# Fitting a nanobody to a strand edge and helix of RelE

An exposed β-strand beside a helix poses two chemical problems at once. The strand offers backbone groups that need precisely aligned hydrogen-bond partners, while the surrounding side chains mix oily surfaces with amides and charges that are costly to strip of water. The site studied here was of this kind, on the bacterial addiction module toxin RelE. All structures were predicted, and every effect on binding was computed from them rather than measured.

Target sequence: MPTSYKFLITKRAKQDLDKLPVTIRKRIRDKLQFFIANDEPLHFAEKLKERKEGDYRFRIGAYRIVVIVEEKIIYIVRVQHRREVYRK

Starting nanobody: QVQLVESGGGLVQAGGSLRLSCGASGTSVSDIFVGWYRQASGKQRELVASISPSGNTNYADSVKGRFTISRDNAKNTVYLQMNSLKPEDTAVYYCKALKWDYLVLDDYWGQGTQVTVSS

In silico complex, binder last:
């Protein structure tokens, strides 16, 4: 089988997820599975121009999933509510 | 360890039906995302149907209304019911599982089963 993208959740992103209600965490994990099931999962994401936050950002409801991409590994580095992103 | 075995493929006339099975071992099918993919000769592999651990389903536009994905937890099997088959549905069909292993999302593939739809 050809190589495909893989998600890895960083320790910091896990801390972000752990603060969320169980139903929201499940929704996020389900959506990540759906994204990676597609050949081009980054088509679901917005490319970020400001490198300090990450390479791409997925939208899942009111939440933003910030990632860094290296080869075929998508590192999930932050999970933030939409209002928290704008307060920066 | 997760293993997937497909079955149910074969030769069928246009307009006919087939049911594919994806039998899982090493995990419960209720804990995994399962997708059915197909690859026609000379074409890229495409996702045709999926079912999440939560039970949410998705279908490619080309198969909506004709294909149904379902899950039988007691038999630890995911099915793809294919109705109103067309020659363009001819392909090798694969099942794929995605399972979270702590912070890593791992994938597992079956070996594939051939579906041939004749005119």
């Amino acid at each position: 089988m050809p190589t495909s993208y893989k998600f890895l959740i960083t320790k910091r992103a896990k801390q972000d997820l752990d603060k969320l209600p169980v139903t929201i965490r499940k929704r996020i994990r389900d959506k990540l599975q759906f994204f990676i099931a597609n050949d081009e999962p980054l088509h679901f994401a917005e490319k970020l121009k400001e490198r300090k936050e990450g390479d791409y950002r997925f939208r899942i409801g009111a939440y933003r999933i910030v990632v860094i991409v290296e080869e075929k590994i998508i590192y999930i580095v932050r999970v933030q509510h939409r209002r928290e992103v704008y307060r920066k | 360890q997760v293993q997937l075995v497909e079955s149910g493929g074969g030769l069928v006339q246009a307009g006919g039906s087939l049911r594919l099975s994806c039998g899982a071992s090493g995990t419960s099918v209720s804990d995994i995302f399962v997708g059915w993919y197909r690859q026609a000769s000379g074409k890229q592999r495409e996702l045709v149907a999926s079912i999440s651990p939560s039970g949410n389903t998705n279908y490619a536009d080309s198969v909506k209304g004709r294909f149904t994905i379902s899950r039988d937890n007691a038999k630890n099997t995911v099915y793809l019911q294919m109705n109103s088959l067309k020659p363009e549905d001819t392909a090798v069909y694969y099942c794929k599982a995605l399972k979270w292993d702590y912070l890593v999302l791992d994938d597992y593939w079956g070996q594939g089963t051939q579906v041939t739809v004749s005119s």

Residues are numbered sequentially along each chain, not by an antibody scheme. In the starting model, the binder's CDR3 loop ran along target strand residues Lys6 to Ile9 and reached the helix bearing Gln33, which CDR1, CDR2 and the framework also touched. Each mutant was made from, and compared with, the best design so far, called the parent.

## 1. Pro53Ala and Leu98Phe

Binder Pro53 in CDR2 rested against target Gln33, and Leu98 in CDR3 against target Gln33, Ile36 and Ala37. Together, Pro53Ala and Leu98Phe had a roughly neutral influence on predicted binding, and the parent was kept.

Ala53 only grazed target Asp30, while Phe98 retained target Ile36 and Ala37. Both positions had let go of Gln33, so those contacts were apparently dispensable or compensated.

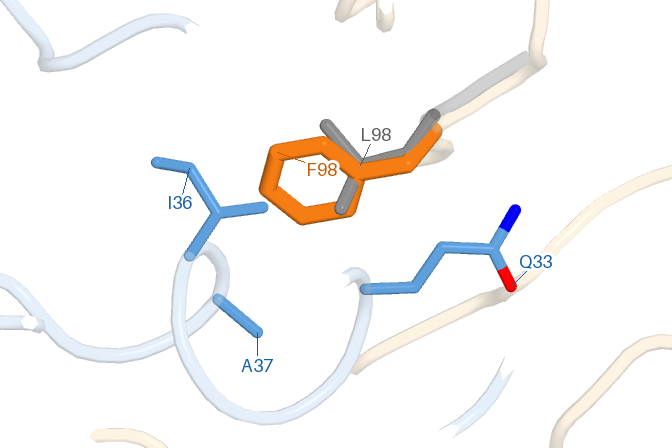
Leu98Phe beside target Gln33, Ile36 and Ala37, with the old side chain gray, the new one orange and target residues blue. Dashes in these pictures mark polar contacts in a single prediction; the text follows the consensus of the predictions, so the two can differ.

## 2. Pro53Ala and Asp106Phe

Pro53Ala again removed the proline lying against target Gln33, while Asp106Phe in CDR3 removed a salt bridge to target Lys6. The pair was a large predicted improvement and became the parent.

Ala53 had no stable contact, and Phe106 merely brushed Lys6, so new contacts did not explain the gain. Comparison with mutant 1 pointed toward position 106, although neither replacement was tested alone.

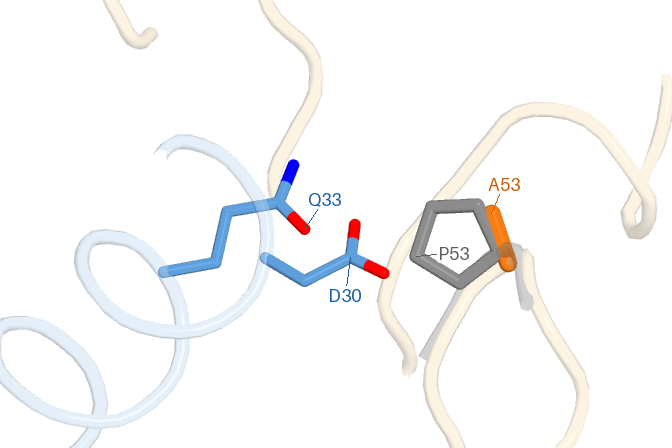
Pro53Ala with target Asp30 and Gln33.

## 3. Ser50Lys and Leu105Lys

Binder Ser50 in CDR2 had no lasting target contact. Leu105 in CDR3 paired its backbone with target Phe7 and nestled against Phe7, Gln33 and Ile36. In the model, Ser50Lys with Leu105Lys appeared to leave the nanobody far worse at binding, and the parent stood.

The mutant could not be placed reliably. Burying a charge in the leucine's largely nonpolar surroundings was a plausible cause, though Lys50 may have contributed.

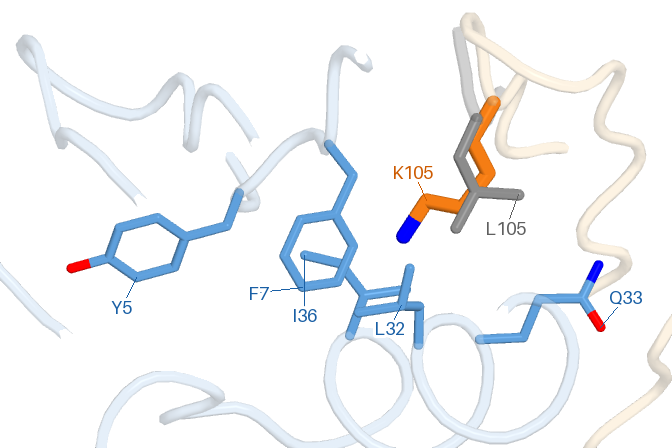
Leu105Lys laid onto the parent's pose, with target Tyr5, Phe7, Leu32, Gln33 and Ile36.

## 4. Ser54Lys and Leu105Ser

Binder Ser54 in CDR2 hydrogen-bonded to target Asp30, while Leu105 bridged the target's strand and helix. When the binder took on Ser54Lys and Leu105Ser, its predicted engagement was severely impaired, and both were discarded.

No trustworthy arrangement of the complex emerged. Serine was probably too small and polar to fill the leucine's place, but its effect was not separated from the lysine's.

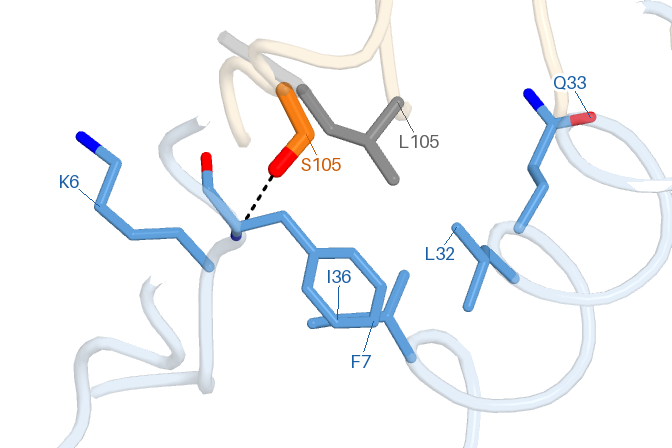
Leu105Ser with target Lys6, Phe7, Leu32, Gln33 and Ile36.

## 5. Phe33Tyr and Phe106Tyr

In the parent, CDR1 residue Phe33 lay against target Gln33 and Ala37, and binder Phe106 skimmed target Lys6. Phe33Tyr and Phe106Tyr added a hydroxyl to each ring. What followed was a large impairment of computed binding, so the parent remained.

The model gave no dependable binding geometry. A hydroxyl buried without a partner might have been responsible, at either position.

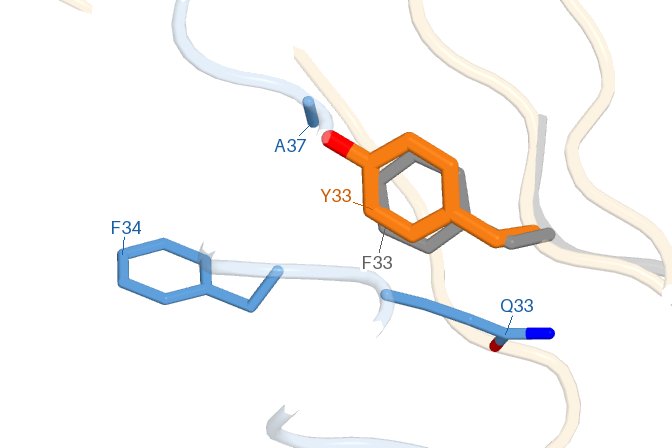
Binder Phe33Tyr with target Gln33, Phe34 and Ala37.

## 6. Phe106Asn

Binder Phe106 made only glancing contact with target Lys6. The single replacement Phe106Asn favored predicted binding, and this mutant became the parent.

Asn106 hydrogen-bonded to Lys6. A small neutral amide probably suited the lysine's ammonium group better than a poorly packed ring had.

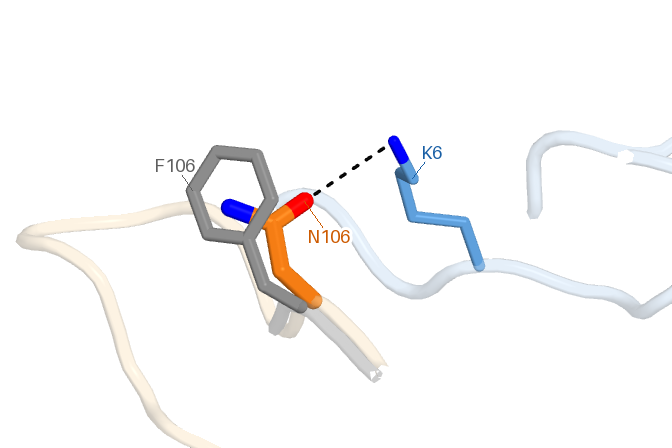
Phe106Asn with target Lys6.

## 7. Asn58Asp and Tyr102Gly

Binder Asn58 in CDR2 touched target Phe34, and Tyr102 in CDR3 leaned on target Lys14. Asn58Asp with Tyr102Gly brought essentially no predicted change from the parent, which was retained.

Asp58 still touched Phe34. Gly102 lost the Lys14 contact, but its backbone hydrogen-bonded to target Arg29, perhaps offsetting the missing ring.

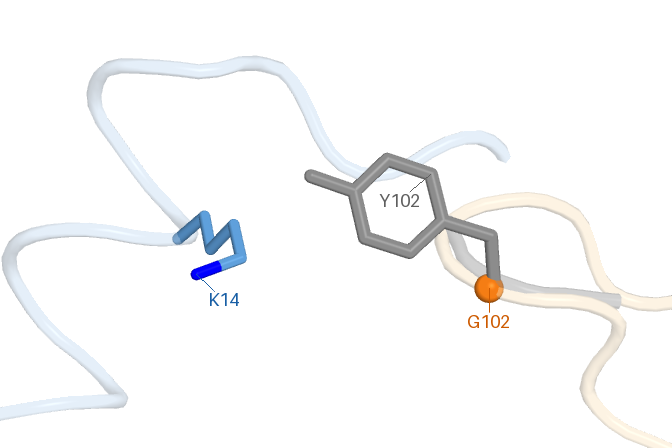
Tyr102Gly with target Lys14.

## 8. Phe33Ser

The ring of binder Phe33 spanned target Gln33 and Ala37. In the model, Phe33Ser appeared to make the nanobody a poorer binder, and it was not kept.

Ser33 reached Gln33 but not Ala37, suggesting that so short a side chain covered too little of the helix.

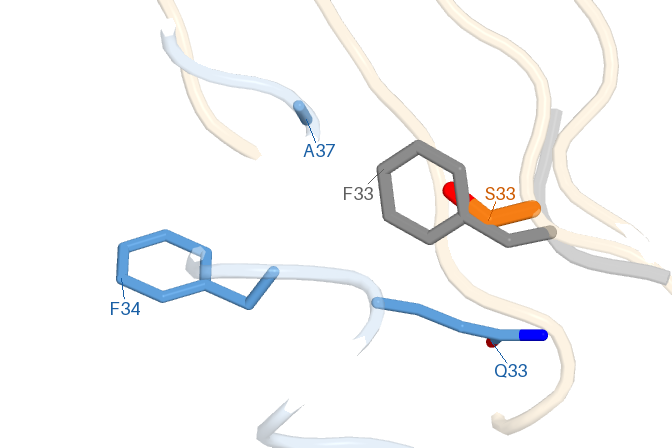
Binder Phe33Ser with target Gln33, Phe34 and Ala37.

## 9. Leu103Trp and Asn106Trp

Binder Leu103 in CDR3 shared a backbone hydrogen bond with target Ile9 and sat against Ile9 and Lys14, while binder Asn106 bonded to target Lys6. With Leu103Trp and Asn106Trp, engagement was expected to be greatly impaired, and the parent stayed.

The binder's position became uncertain. The bulky indoles may have crowded the paired strands, though neither could be blamed individually.

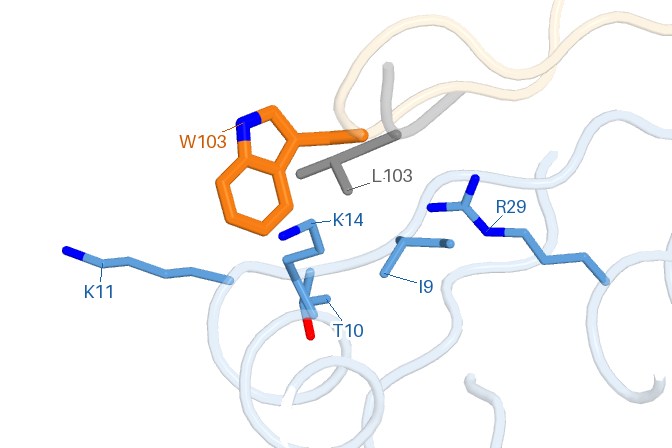
Leu103Trp with target Ile9, Thr10, Lys11, Lys14 and Arg29.

## 10. Val104Ile and Asn106Asp

Binder Val104 in CDR3 contacted target Lys6 and Leu8, and Asn106 hydrogen-bonded to the same lysine. The binder was changed by Val104Ile and Asn106Asp. A steep fall in predicted binding followed, and neither was carried forward.

Ile104 kept only Leu8, Asp106 restored the salt bridge, and binder Trp109 gained contact with target Met1. These additions evidently did not ensure a better interface. The larger isoleucine or the cost of desolvating aspartate could have outweighed them.

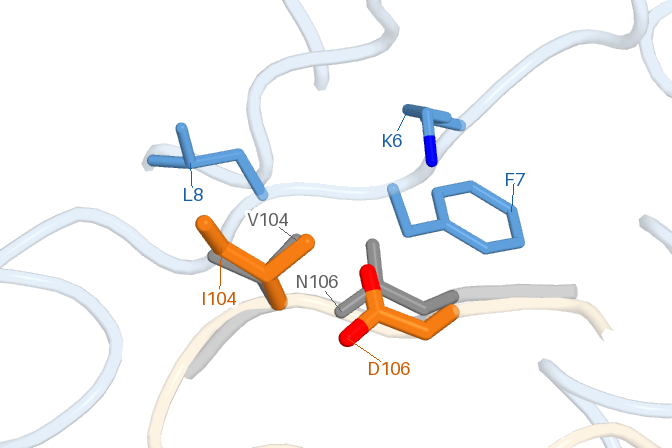
Val104Ile and Asn106Asp with target Lys6, Phe7 and Leu8.

## 11. Asn58Asp

Binder Asn58 rested on target Phe34. On its own, Asn58Asp had no appreciable influence on modelled binding, and the parent was unchanged.

Asp58 preserved the contact, as in mutant 7, suggesting that it depended more on shape than on charge.

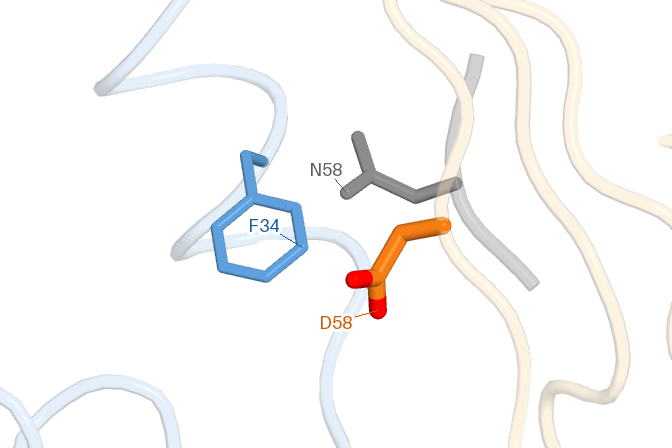
Asn58Asp with target Phe34.

## 12. Tyr102Gly and Leu105Phe

Binder Tyr102 touched target Lys14, while Leu105 bonded to the backbone of target Phe7 and fitted among Phe7, Gln33 and Ile36. Tyr102Gly with Leu105Phe was a large predicted regression from the parent and was dropped.

No reliable complex was obtained. Since Gly102 had been tolerated in mutant 7, Phe105 was the likelier cause: the ring was hydrophobic but perhaps too large for the space.

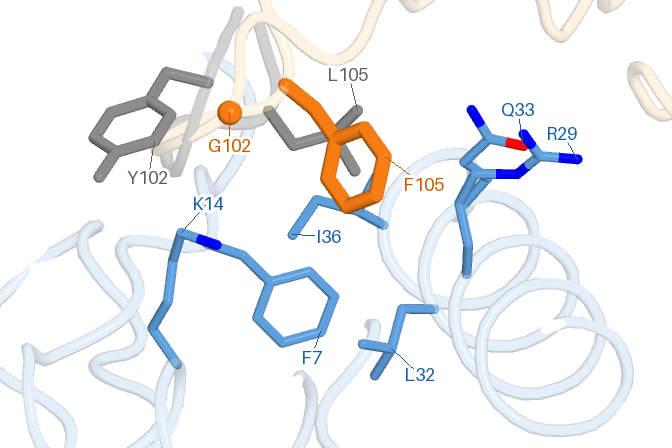
Leu105Phe and Tyr102Gly with target Phe7, Lys14, Arg29, Leu32, Gln33 and Ile36.

## 13. Ser54Lys and Asn106Arg

Binder Ser54 and Asn106 hydrogen-bonded to target Asp30 and Lys6, respectively. Ser54Lys with Asn106Arg appeared to leave the modelled nanobody worse at binding, so the parent was kept.

Lys54 scarcely reached Asp30, and Arg106 put a positive charge near Lys6, probably causing repulsion. Binder Val104 also lost contact with Lys6, and binder Asp107 lost a hydrogen bond to target Ser4. Because a defined complex survived with Lys54 here, Ser105 became the stronger suspect in mutant 4.

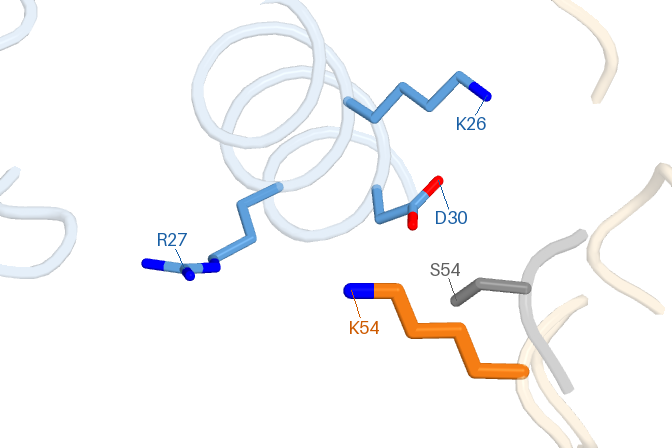
Ser54Lys with target Lys26, Arg27 and Asp30.

## 14. Phe33Arg and Asp107Asn

Binder Phe33 covered target Gln33 and Ala37, and Asp107 in CDR3 hydrogen-bonded to target Ser4. Once the binder took on Phe33Arg and Asp107Asn, its predicted engagement was enhanced, making this the new parent.

Arg33 lay along target Gln33 and Phe34. Asn107 touched Ser4 and hydrogen-bonded to the backbone of target Tyr5. Meanwhile, binder Ser54 lost its bond to target Asp30, and binder Val104 its contact with target Lys6. Extending the hydrogen bonding along the target backbone may have helped, as may arginine's long reach, but their shares were unresolved.

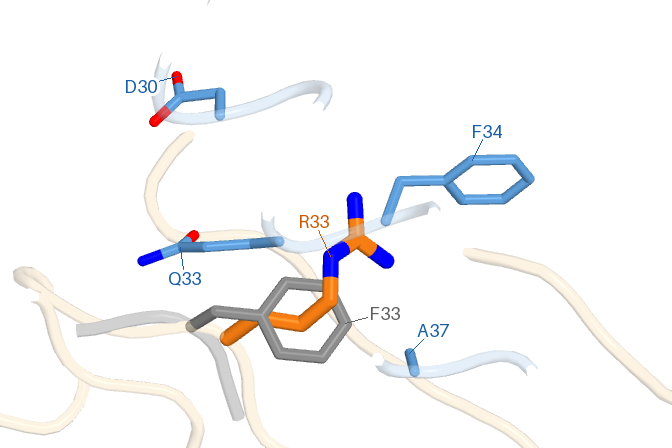
Binder Phe33Arg with target Asp30, Gln33, Phe34 and Ala37.

## 15. Leu103Phe

Binder Leu103 paired with the backbone of target Ile9 and contacted Ile9 and Lys14. It was changed by Leu103Phe. The predicted consequence was a severe impairment of binding, and the leucine stayed.

Phe103 kept the same contacts, but neighboring Tyr102 lost target Lys14. That hardly explained so large a decline, since mutant 7 had tolerated the same loss. The ring may have strained the loop's fit.

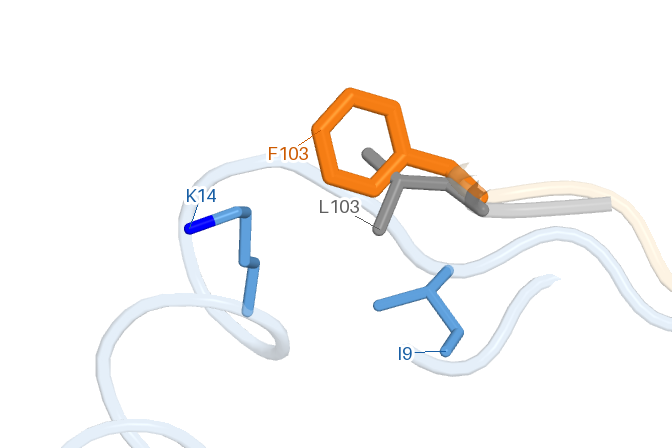
Leu103Phe with target Ile9 and Lys14.

## 16. Arg33Phe and Asn107Ser

Binder Arg33 contacted target Gln33 and Phe34, while Asn107 engaged target Ser4 and the Tyr5 backbone. Arg33Phe with Asn107Ser disfavored predicted binding, and the parent was retained.

Phe33 returned to target Gln33 and Ala37. Ser107 only grazed Ser4 and made no bond to Tyr5. This was consistent with a useful role for that bond, although position 33 had again changed alongside it.

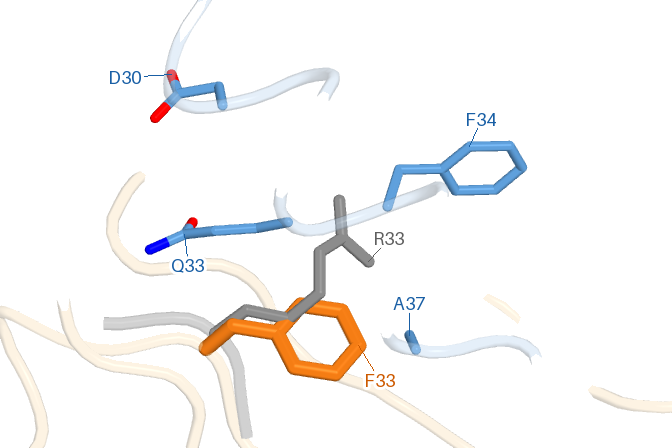
Binder Arg33Phe with target Asp30, Gln33, Phe34 and Ala37.

## What this target wants from a binder

The best design was mutant 14, which carried Phe33Arg, Pro53Ala, Asp106Asn and Asp107Asn relative to the start and was predicted to bind far better.

Final sequence: QVQLVESGGGLVQAGGSLRLSCGASGTSVSDIRVGWYRQASGKQRELVASISASGNTNYADSVKGRFTISRDNAKNTVYLQMNSLKPEDTAVYYCKALKWDYLVLNNYWGQGTQVTVSS

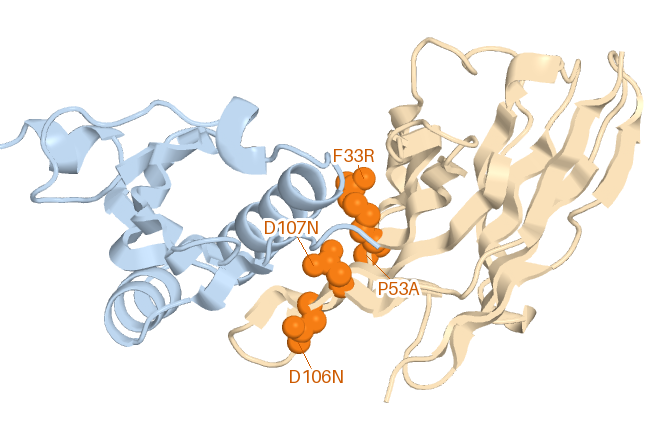
The whole final complex, with the target pale blue, the binder pale orange and side chains that differ from the start as orange spheres.

The predictions favored a CDR3 paired with the target strand, with binder Leu103 and Leu105 bonded to the backbones of target Ile9 and Phe7. Leucine's size and shape seemed to suit both places. Every mutant with an aromatic residue at either, or lysine or serine at 105, fared far worse, although only Leu103Phe was tested alone. Around this core, binder Leu98 and Trp100 covered the helix, Val104 met target Leu8, and framework Tyr37 bonded to the backbone of target Ala37. Trp100 and Tyr37 were never varied.

Further along CDR3, the predictions favored neutral amides: Asn106 facing target Lys6 and, in company with Arg33, Asn107 reaching the backbone of target Tyr5. Binder position 33 seemed to need enough length to lie across the helix. Position 58 accepted asparagine or aspartate, and position 53 needed no steady contact.

The models argued against serine at 33 and, less directly, against tyrosine there or a charged or bulky residue at 106. At this site they appeared to reward close fit and well-placed hydrogen bonds more than added bulk or a salt bridge.